The target is a response regulator from Acetobacteraceae, possibly just one domain of it: MQEHAATPRILVAEDEILAALAIEDELLGEGYAVEVAADGQAALEAARRRMPDLLLTDLRMPRLDGIGLIRALRGMAPLLPVVVMTGYVPSDGAAAFRQDGEGPVALFSKPVDMDALILELRRLLPLVG

The starting design is a 63-residue minibinder: SRNYEMTVFKRDGKYIAIFEGEEYLAEDLYELVKDEPTIKRNLVRLYGLVSQYGGRRTARFED

Predicted complex (target, then binder):
């Protein structure tokens, strides 16, 4: 928690543009910095330019899907918090996306309850007032 | 500045926007207005309300 630390940055990987922008609008209103990527490859390129403080990703995306994106980013930043939005919850739940020594994963089924999402984001990536 | 009215709702699994007397798929309207900040912002906001709470959502706004 640094006095002049940059605003916490969330990378949103979501291929449905209006959904992505609606999420972005909500997160900006909460005080986060937000970058939106329309697919996993775009999100990976964005993270290579500037690693986010948290990844919020859909699983089904063109080019590089959400699973592939998570693995790529965790290879670069193993402690990166990840929030997954999915229409289909794996039998292992969030554990399907986390290996030993990796940062946390939270999982939300679609349609995402934005209030619940915001509460979890604040837990994983606290805002500095 | 102009006064606008926009309505968004979901029909048959698709998001529909009514804007300036015309009906669009919301995604198609977005492409037409993405360089119009105020119109875009209201489309995104109404989409968000419909996706979260359902129903037929209308906004009146100025640019």
């Amino acid at each position: 928690m640094q006095e002049h630390a940059a605003t916490p940055r969330i990378l949103v990987a979501e291929d449905e543009i209006l959904a992505a922008l609606a999420i972005e609008d909500e997160l900006l209103g909460e005080g986060y910095a937000v970058e939106v990527a329309a697919d996993g490859q775009a999100a990976l390129e964005a993270a290579r330019r500037r690693m986010p403080d948290l990844l919020l990703t859909d699983l089904r995306m063109p080019r590089l899907d959400g699973i592939g994106l998570i693995r790529a980013l965790r290879g670069m930043a193993p402690l990166l918090p990840v929030v997954v939005m999915t229409g289909y919850v794996p039998s292992d739940g969030a554990a399907a996306f986390r290996q030993d020594g990796e940062g946390p994963v939270a999982l939300f089924s679609k349609p995402v309850d934005m209030d619940a999402l915001i509460l979890e984001l604040r837990r994983l990536l606290p805002l500095v007032g | 500045s102009r006064n606008y009215e926009m309505t968004v709702f979901k029909r048959d699994g698709k998001y529909i926007a009514i804007f300036e007397g015309e009906e669009y798929l919301a995604e198609d309207l977005y492409e037409l207005v993405k360089d119009e900040p105020t119109i875009k912002r209201n489309l995104v906001r109404l989409y968000g309300l419909v996706s979260q709470y359902g129903g037929r959502r209308t906004a009146r706004f100025e640019d």

The site combines a largely hydrophobic helical surface of the target with a neighbouring stretch around Val112 and Met114. From the binder's first helix, Tyr30 lies against target Ile17, Leu18 and Leu21. From its second, Leu43, Val44 and Tyr47 cover target Leu18, Ala19, Leu21 and Ala22, while Gln52 hydrogen-bonds to the backbone of target Val112 and Met114.

All structures and binding effects here are predictions from modelled interfaces, not measurements. Each variant makes one or two replacements in the running best, which is initially the starting binder.

Problem: What does Ala26→Glu + Tyr47→Asn do, with one replacement in each helix?

Solution: Computed binding goes down sharply. Tyr47 covers target Leu18, Ala19 and Ala22, and Ala26 grazes Leu18, but the variant has no reliable placement. Polar side chains probably suit this greasy patch poorly, though the two effects cannot be separated.

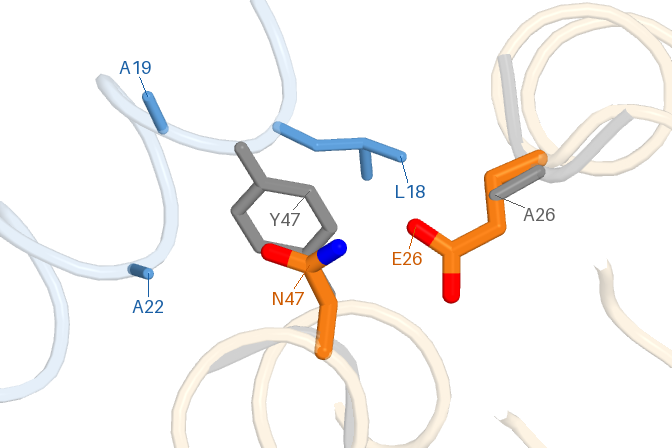
Ala26→Glu + Tyr47→Asn by target Leu18, Ala19 and Ala22, with old side chains gray, new ones orange and target residues blue. In every panel, a dashed line is a polar contact in that particular model; the discussion ignores those that don't recur across predictions.

Problem: How does Leu43→Tyr fare in the second helix?

Solution: Predicted binding is weaker. Leucine rests against target Leu18, whereas tyrosine leaves the docking uncertain. Its larger, hydroxyl-tipped ring may fit that space badly.

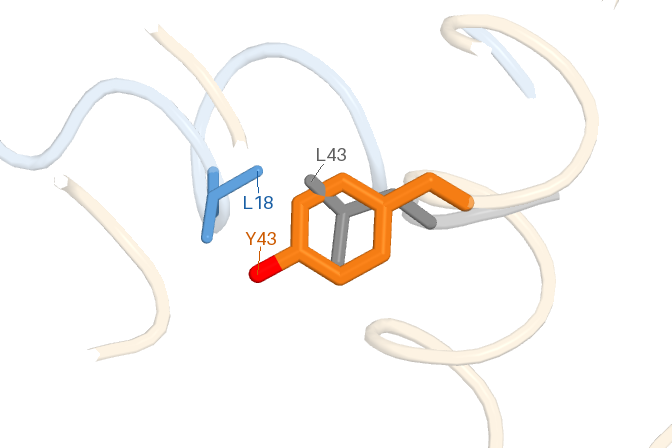
Leu43→Tyr beside target Leu18.

Problem: Does Ile16→Tyr, in the second strand, make a difference?

Solution: Computed binding goes down. Neither side chain keeps contact with the target. A salt bridge appears between binder Arg45 and target Asp25, so the contacts do not explain the decline.

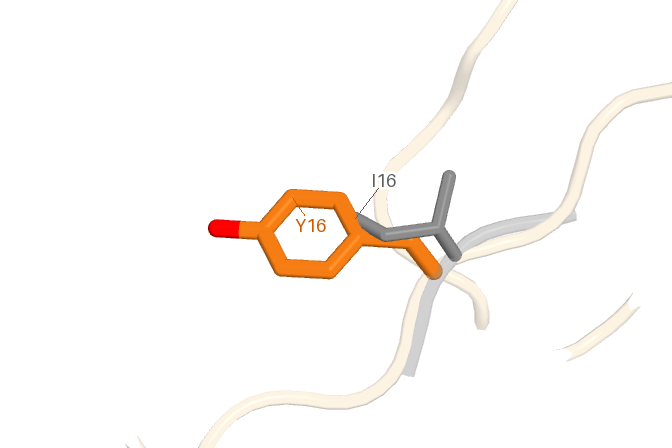
Ile16→Tyr, with no target residue close enough to draw.

Problem: What follows from Leu43→Ile, which moves the side chain's branch point?

Solution: Predicted binding is about the same, and leucine stays. Both isomers touch target Leu18, suggesting that similar size and hydrophobicity suffice for this contact.

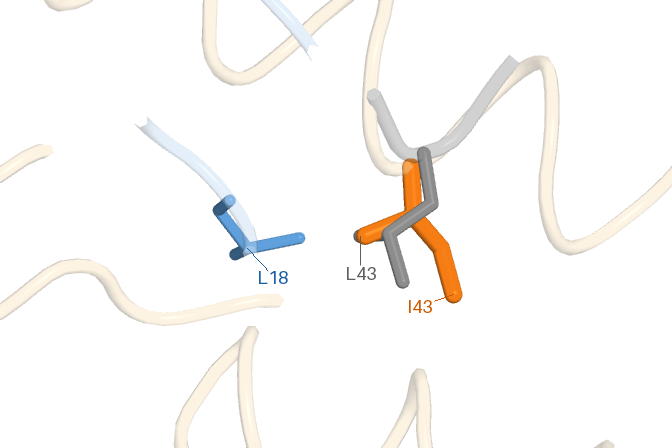
Leu43→Ile beside target Leu18.

Problem: What happens when Tyr47→Ile trades a ring for a branched chain?

Solution: Predicted binding is much weaker. Tyrosine spans target Leu18, Ala19 and Ala22, while the isoleucine variant cannot be placed with confidence. Hydrophobicity alone seems insufficient, perhaps because small alanines leave a shallow surface that a broad ring covers better.

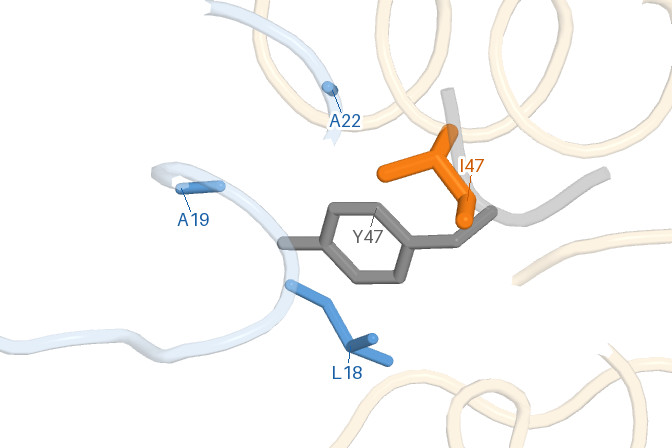
Tyr47→Ile facing target Leu18, Ala19 and Ala22.

Problem: How does the second helix respond to Leu43→Lys?

Solution: Computed binding falls steeply. The contact with target Leu18 gives way to an uncertain arrangement. A likely reason is the cost of drawing a charged group out of water beside a nonpolar partner.

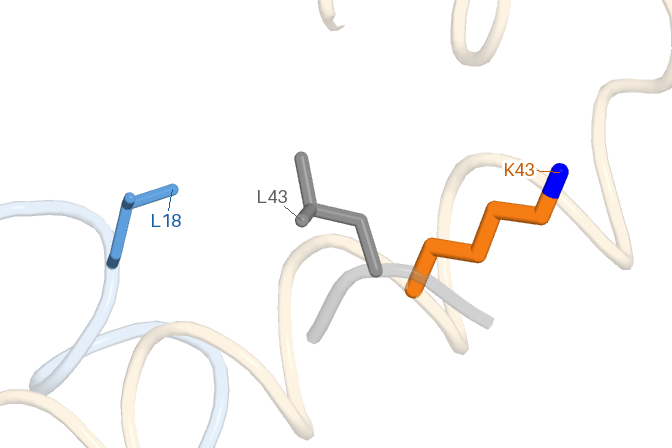
Leu43→Lys beside target Leu18.

Problem: What is the effect of Tyr47→Ala?

Solution: Computed binding goes far down, and no dependable complex emerges. A methyl group presumably cannot replace the ring's coverage of target Leu18, Ala19 and Ala22.

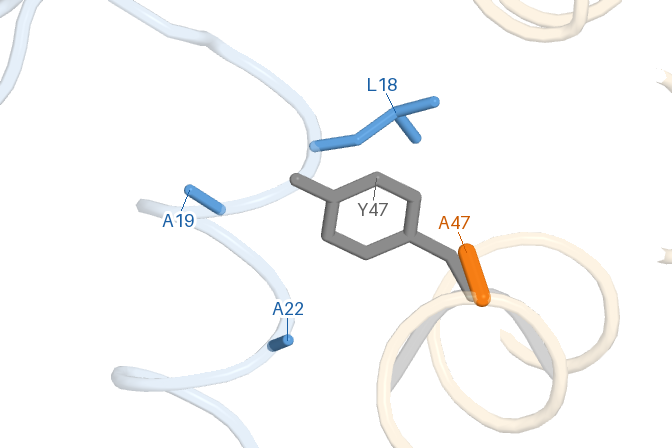
Tyr47→Ala facing target Leu18, Ala19 and Ala22.

Problem: Asp28→Glu lengthens an acidic side chain in the first helix; what results?

Solution: Predicted binding is weaker. Neither residue has a lasting target contact, yet the binder shifts position. The cause is unclear from the contacts.

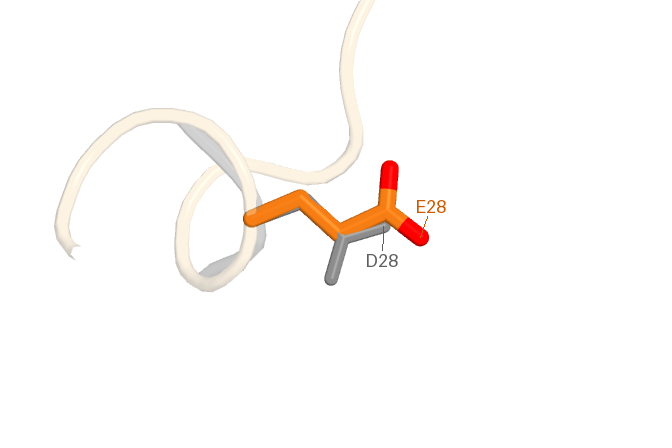
Asp28→Glu, with no target residue nearby.

Problem: What does Asp63→Ala do at the binder's C-terminus?

Solution: Computed binding goes up, and this variant becomes the running best. Neither residue steadily touches the target. Removing a negative charge might ease long-range repulsion from the target's acidic residues, but no direct contact explains the gain.

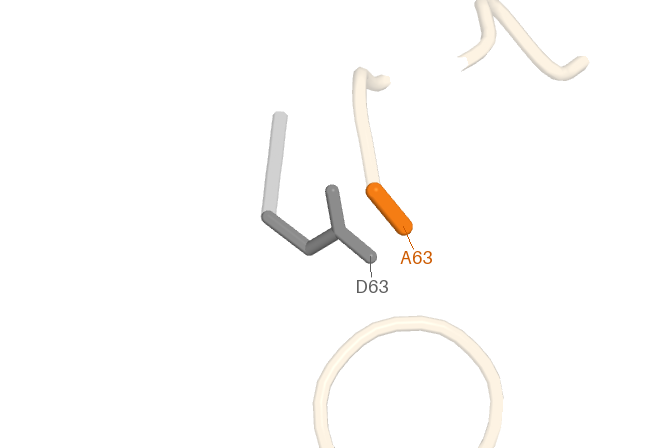
Asp63→Ala, with no target residue nearby.

Problem: With Ala63 carried forward, how does Tyr47→Phe fare?

Solution: Predicted binding is weaker. The ring still meets target Leu18 and Ala19 but exchanges Ala22 for Glu16. Unlike the nonaromatic replacements here, phenylalanine preserves a defined interface, which suggests that the ring does much of the work and the hydroxyl helps position it.

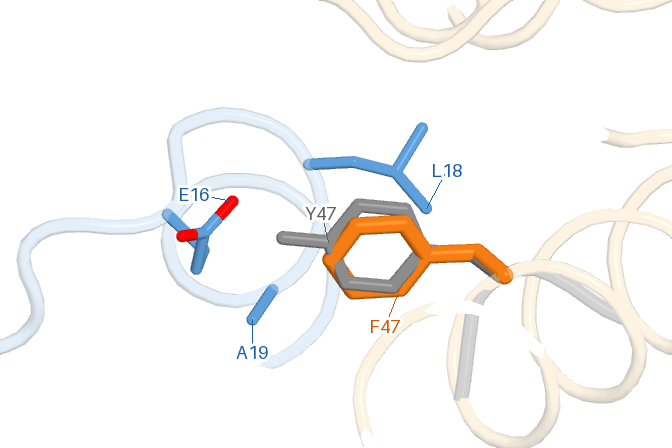
Tyr47→Phe near target Glu16, Leu18 and Ala19.

Problem: What comes of Tyr30→Trp + Leu43→Ala, enlarging one side chain and shrinking another?

Solution: Computed binding drops heavily. Tyr30 lies on target Ile17, Leu18 and Leu21, and Leu43 shares Leu18, but the variant finds no convincing placement. Extra bulk at one position apparently fails to offset its loss at the other, although either replacement could be responsible.

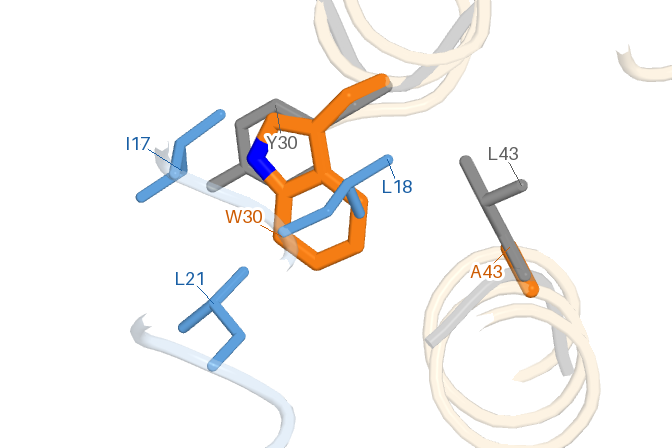
Tyr30→Trp + Leu43→Ala near target Ile17, Leu18 and Leu21.

Problem: Further along the second helix, what does Gln52→Met do?

Solution: Predicted binding is far weaker. Glutamine sits against target Met114, and with methionine the docking becomes unreliable. Methionine is similar in length but lacks the amide, so the ability to hydrogen-bond to the target's backbone may matter.

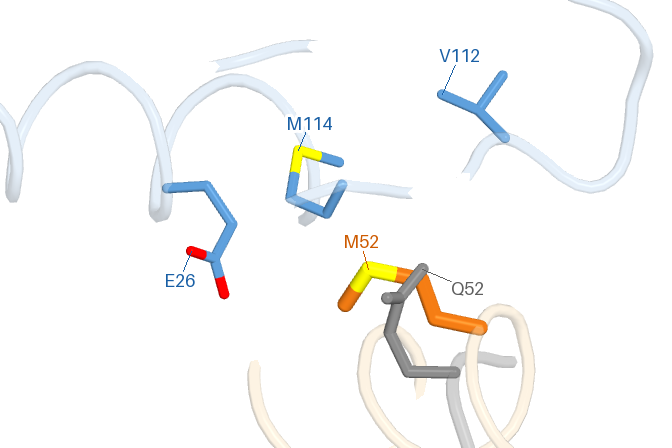
Gln52→Met near target Glu26, Val112 and Met114.

Problem: What follows when Glu22→Lys reverses a charge in the binder's third strand?

Solution: Computed binding goes down sharply. The binder moves, though neither residue holds a target contact that would explain why. Making the binder more positive is evidently no general recipe.

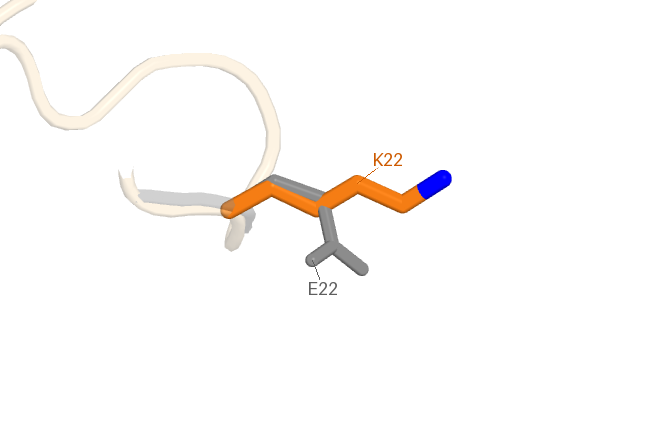
Glu22→Lys, with no target residue nearby.

Problem: How does Leu43→Ala + Gln52→Leu fare?

Solution: Predicted binding is much weaker. The original residues touch target Leu18 and Met114 respectively, while the variant has no trustworthy bound arrangement. Lost hydrophobic bulk, the lost amide or both could account for this.

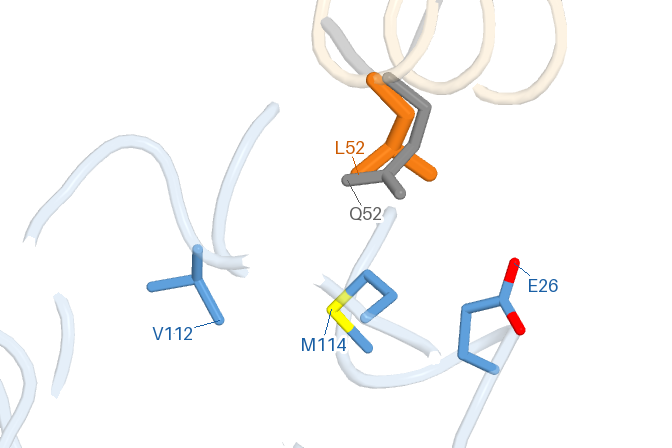
The Gln52→Leu replacement near target Glu26, Val112 and Met114.

Problem: What does Val44→Met do in the second helix?

Solution: Computed binding falls a long way. Valine nestles against target Leu21 and Ala22, whereas methionine leaves the binder's position unresolved. The longer chain may crowd a space suited to a compact one.

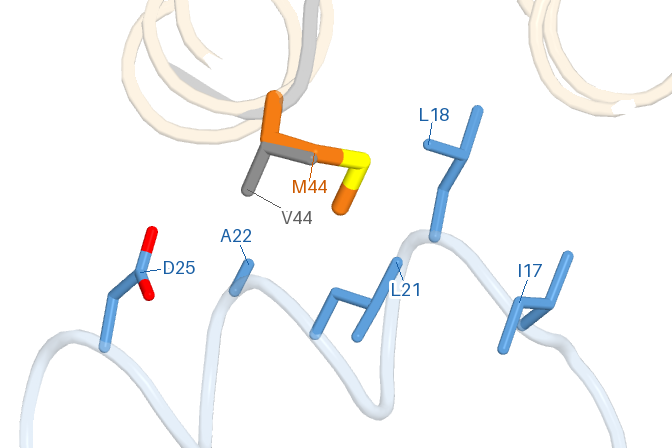
Val44→Met near target Ile17, Leu18, Leu21, Ala22 and Asp25.

Problem: One helical turn along, what is the effect of Gly48→Met?

Solution: Predicted binding is far weaker. Glycine only brushes target Ala22, and the variant docks unreliably. The flexible chain may add bulk without finding a snug fit.

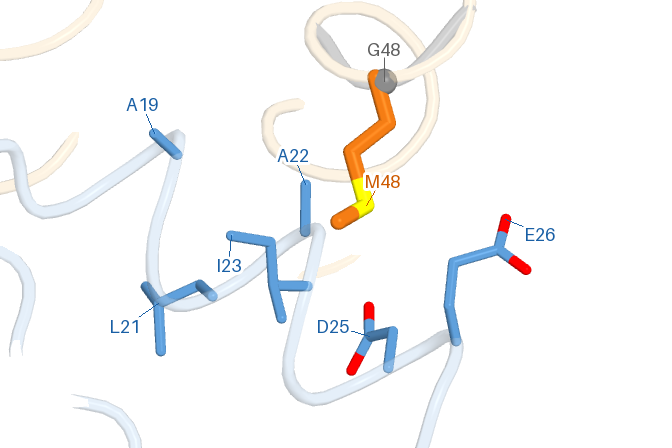
Gly48→Met near target Ala19, Leu21, Ala22, Ile23, Asp25 and Glu26.

Problem: What happens with Ala26→Ser + Tyr30→Arg in the first helix?

Solution: Computed binding goes down. Of tyrosine's partners, Arg30 keeps target Ile17 but loses Leu18 and Leu21, and position 26's faint contact moves from Leu18 to Ile17. The binder shifts, bringing its Tyr15 onto target Glu16 and Leu18 and its Leu29 onto Ile17, while Gln52 leaves target Met114. The new contacts apparently do not repay those lost.

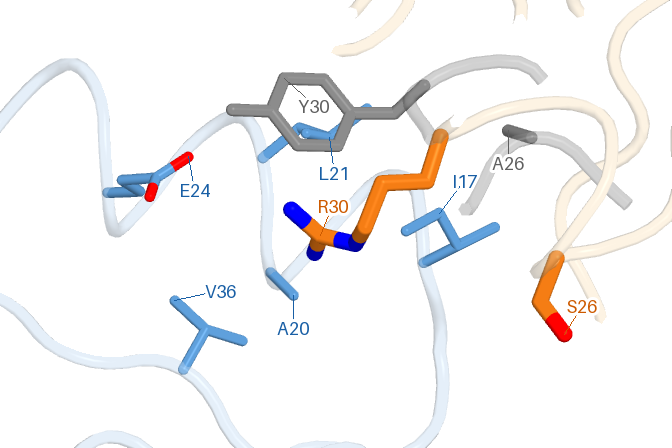
Ala26→Ser + Tyr30→Arg near target Ile17, Ala20, Leu21, Glu24 and Val36.

Problem: What comes of Ile16→Tyr + Gly48→Trp, in the second strand and second helix?

Solution: Predicted binding is much stronger, and both replacements join the running best. Where glycine only skims target Ala22, Trp48 contacts Ala19, Ala22, Ile23, Val112 and Met114 and hydrogen-bonds to the Val112 backbone. Its rigid indole, with an NH donor that methionine lacks, seems well suited to joining the two halves of the site.

The binder also settles differently. Its Glu27 reaches target Ile17 and Leu18, and its Arg41 forms a salt bridge with target Asp25. Meanwhile binder Tyr30, Leu43 and Tyr47 lose target Ile17, Leu18 and Ala22 respectively. Tyr16 has no lasting contact and lowers computed binding when tried alone earlier, so tryptophan is the likelier source of the gain, though no variant isolates it.

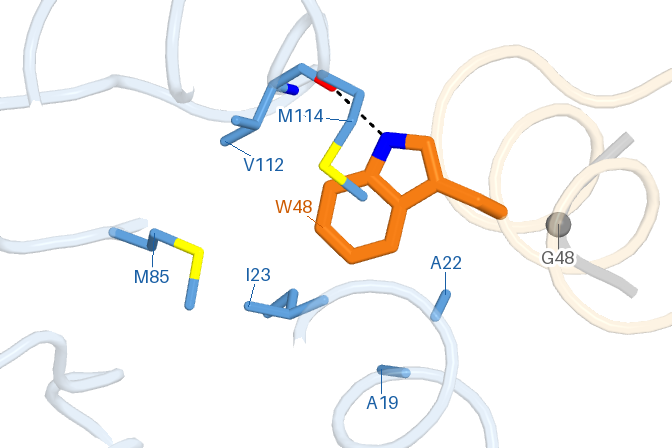
The Gly48→Trp replacement among target Ala19, Ala22, Ile23, Met85, Val112 and Met114.

Problem: What does Val33→Ile do in the first helix?

Solution: Computed binding goes up, and the replacement is kept. Neither residue steadily contacts the target. The extra carbon might improve packing within the binder, but the interface offers no explanation.

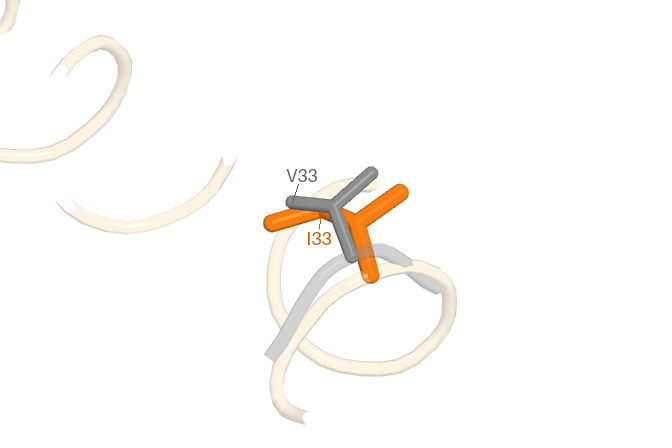
Val33→Ile, with no target residue nearby.

The best design overall carries Ile16→Tyr + Val33→Ile + Gly48→Trp + Asp63→Ala, with a confidently modelled interface and much stronger predicted binding than the start: SRNYEMTVFKRDGKYYAIFEGEEYLAEDLYELIKDEPTIKRNLVRLYWLVSQYGGRRTARFEA

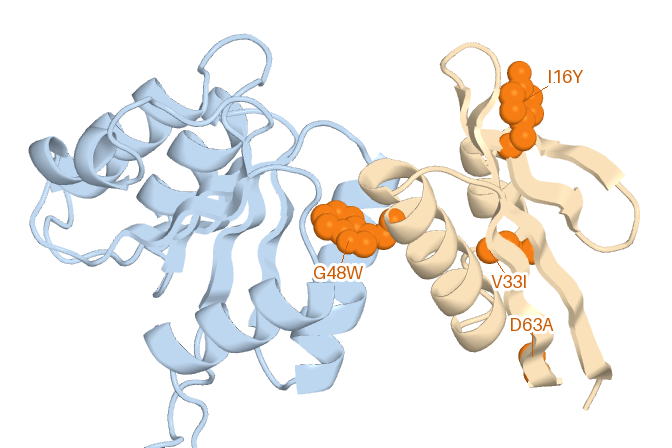
The final complex, with the target pale blue, the binder pale orange and side chains that differ from the start as orange spheres.

The predictions favor a binder that covers the target's hydrophobic helix and reaches the backbone at Val112. The binder's second helix carries most of this interface. It does best with tryptophan at 48 to span both parts of the site, tyrosine at 47 over target Leu18 and Ala19, and compact valine at 44 against Leu21 and Ala22. Glutamine at 52 adds a hydrogen bond to the Val112 backbone and, with binder Tyr53, touches target Pro111.

On the first helix, the favored design keeps aromatic Tyr30 over target Leu18 and Leu21, with Glu27 against Ile17 and Leu18. Positive charges find partners at the site's acidic edge, where binder Arg41 and Arg45 pair with target Asp25 and Glu26. Leucine or isoleucine suits binder position 43, at least before Trp48 arrives.

The predictions argue against removing the ring at 47, putting methionine at 44, 48 or 52, and putting lysine or tyrosine at 43. Replacements without target contacts move computed binding in both directions, so even conservative ones need individual checks.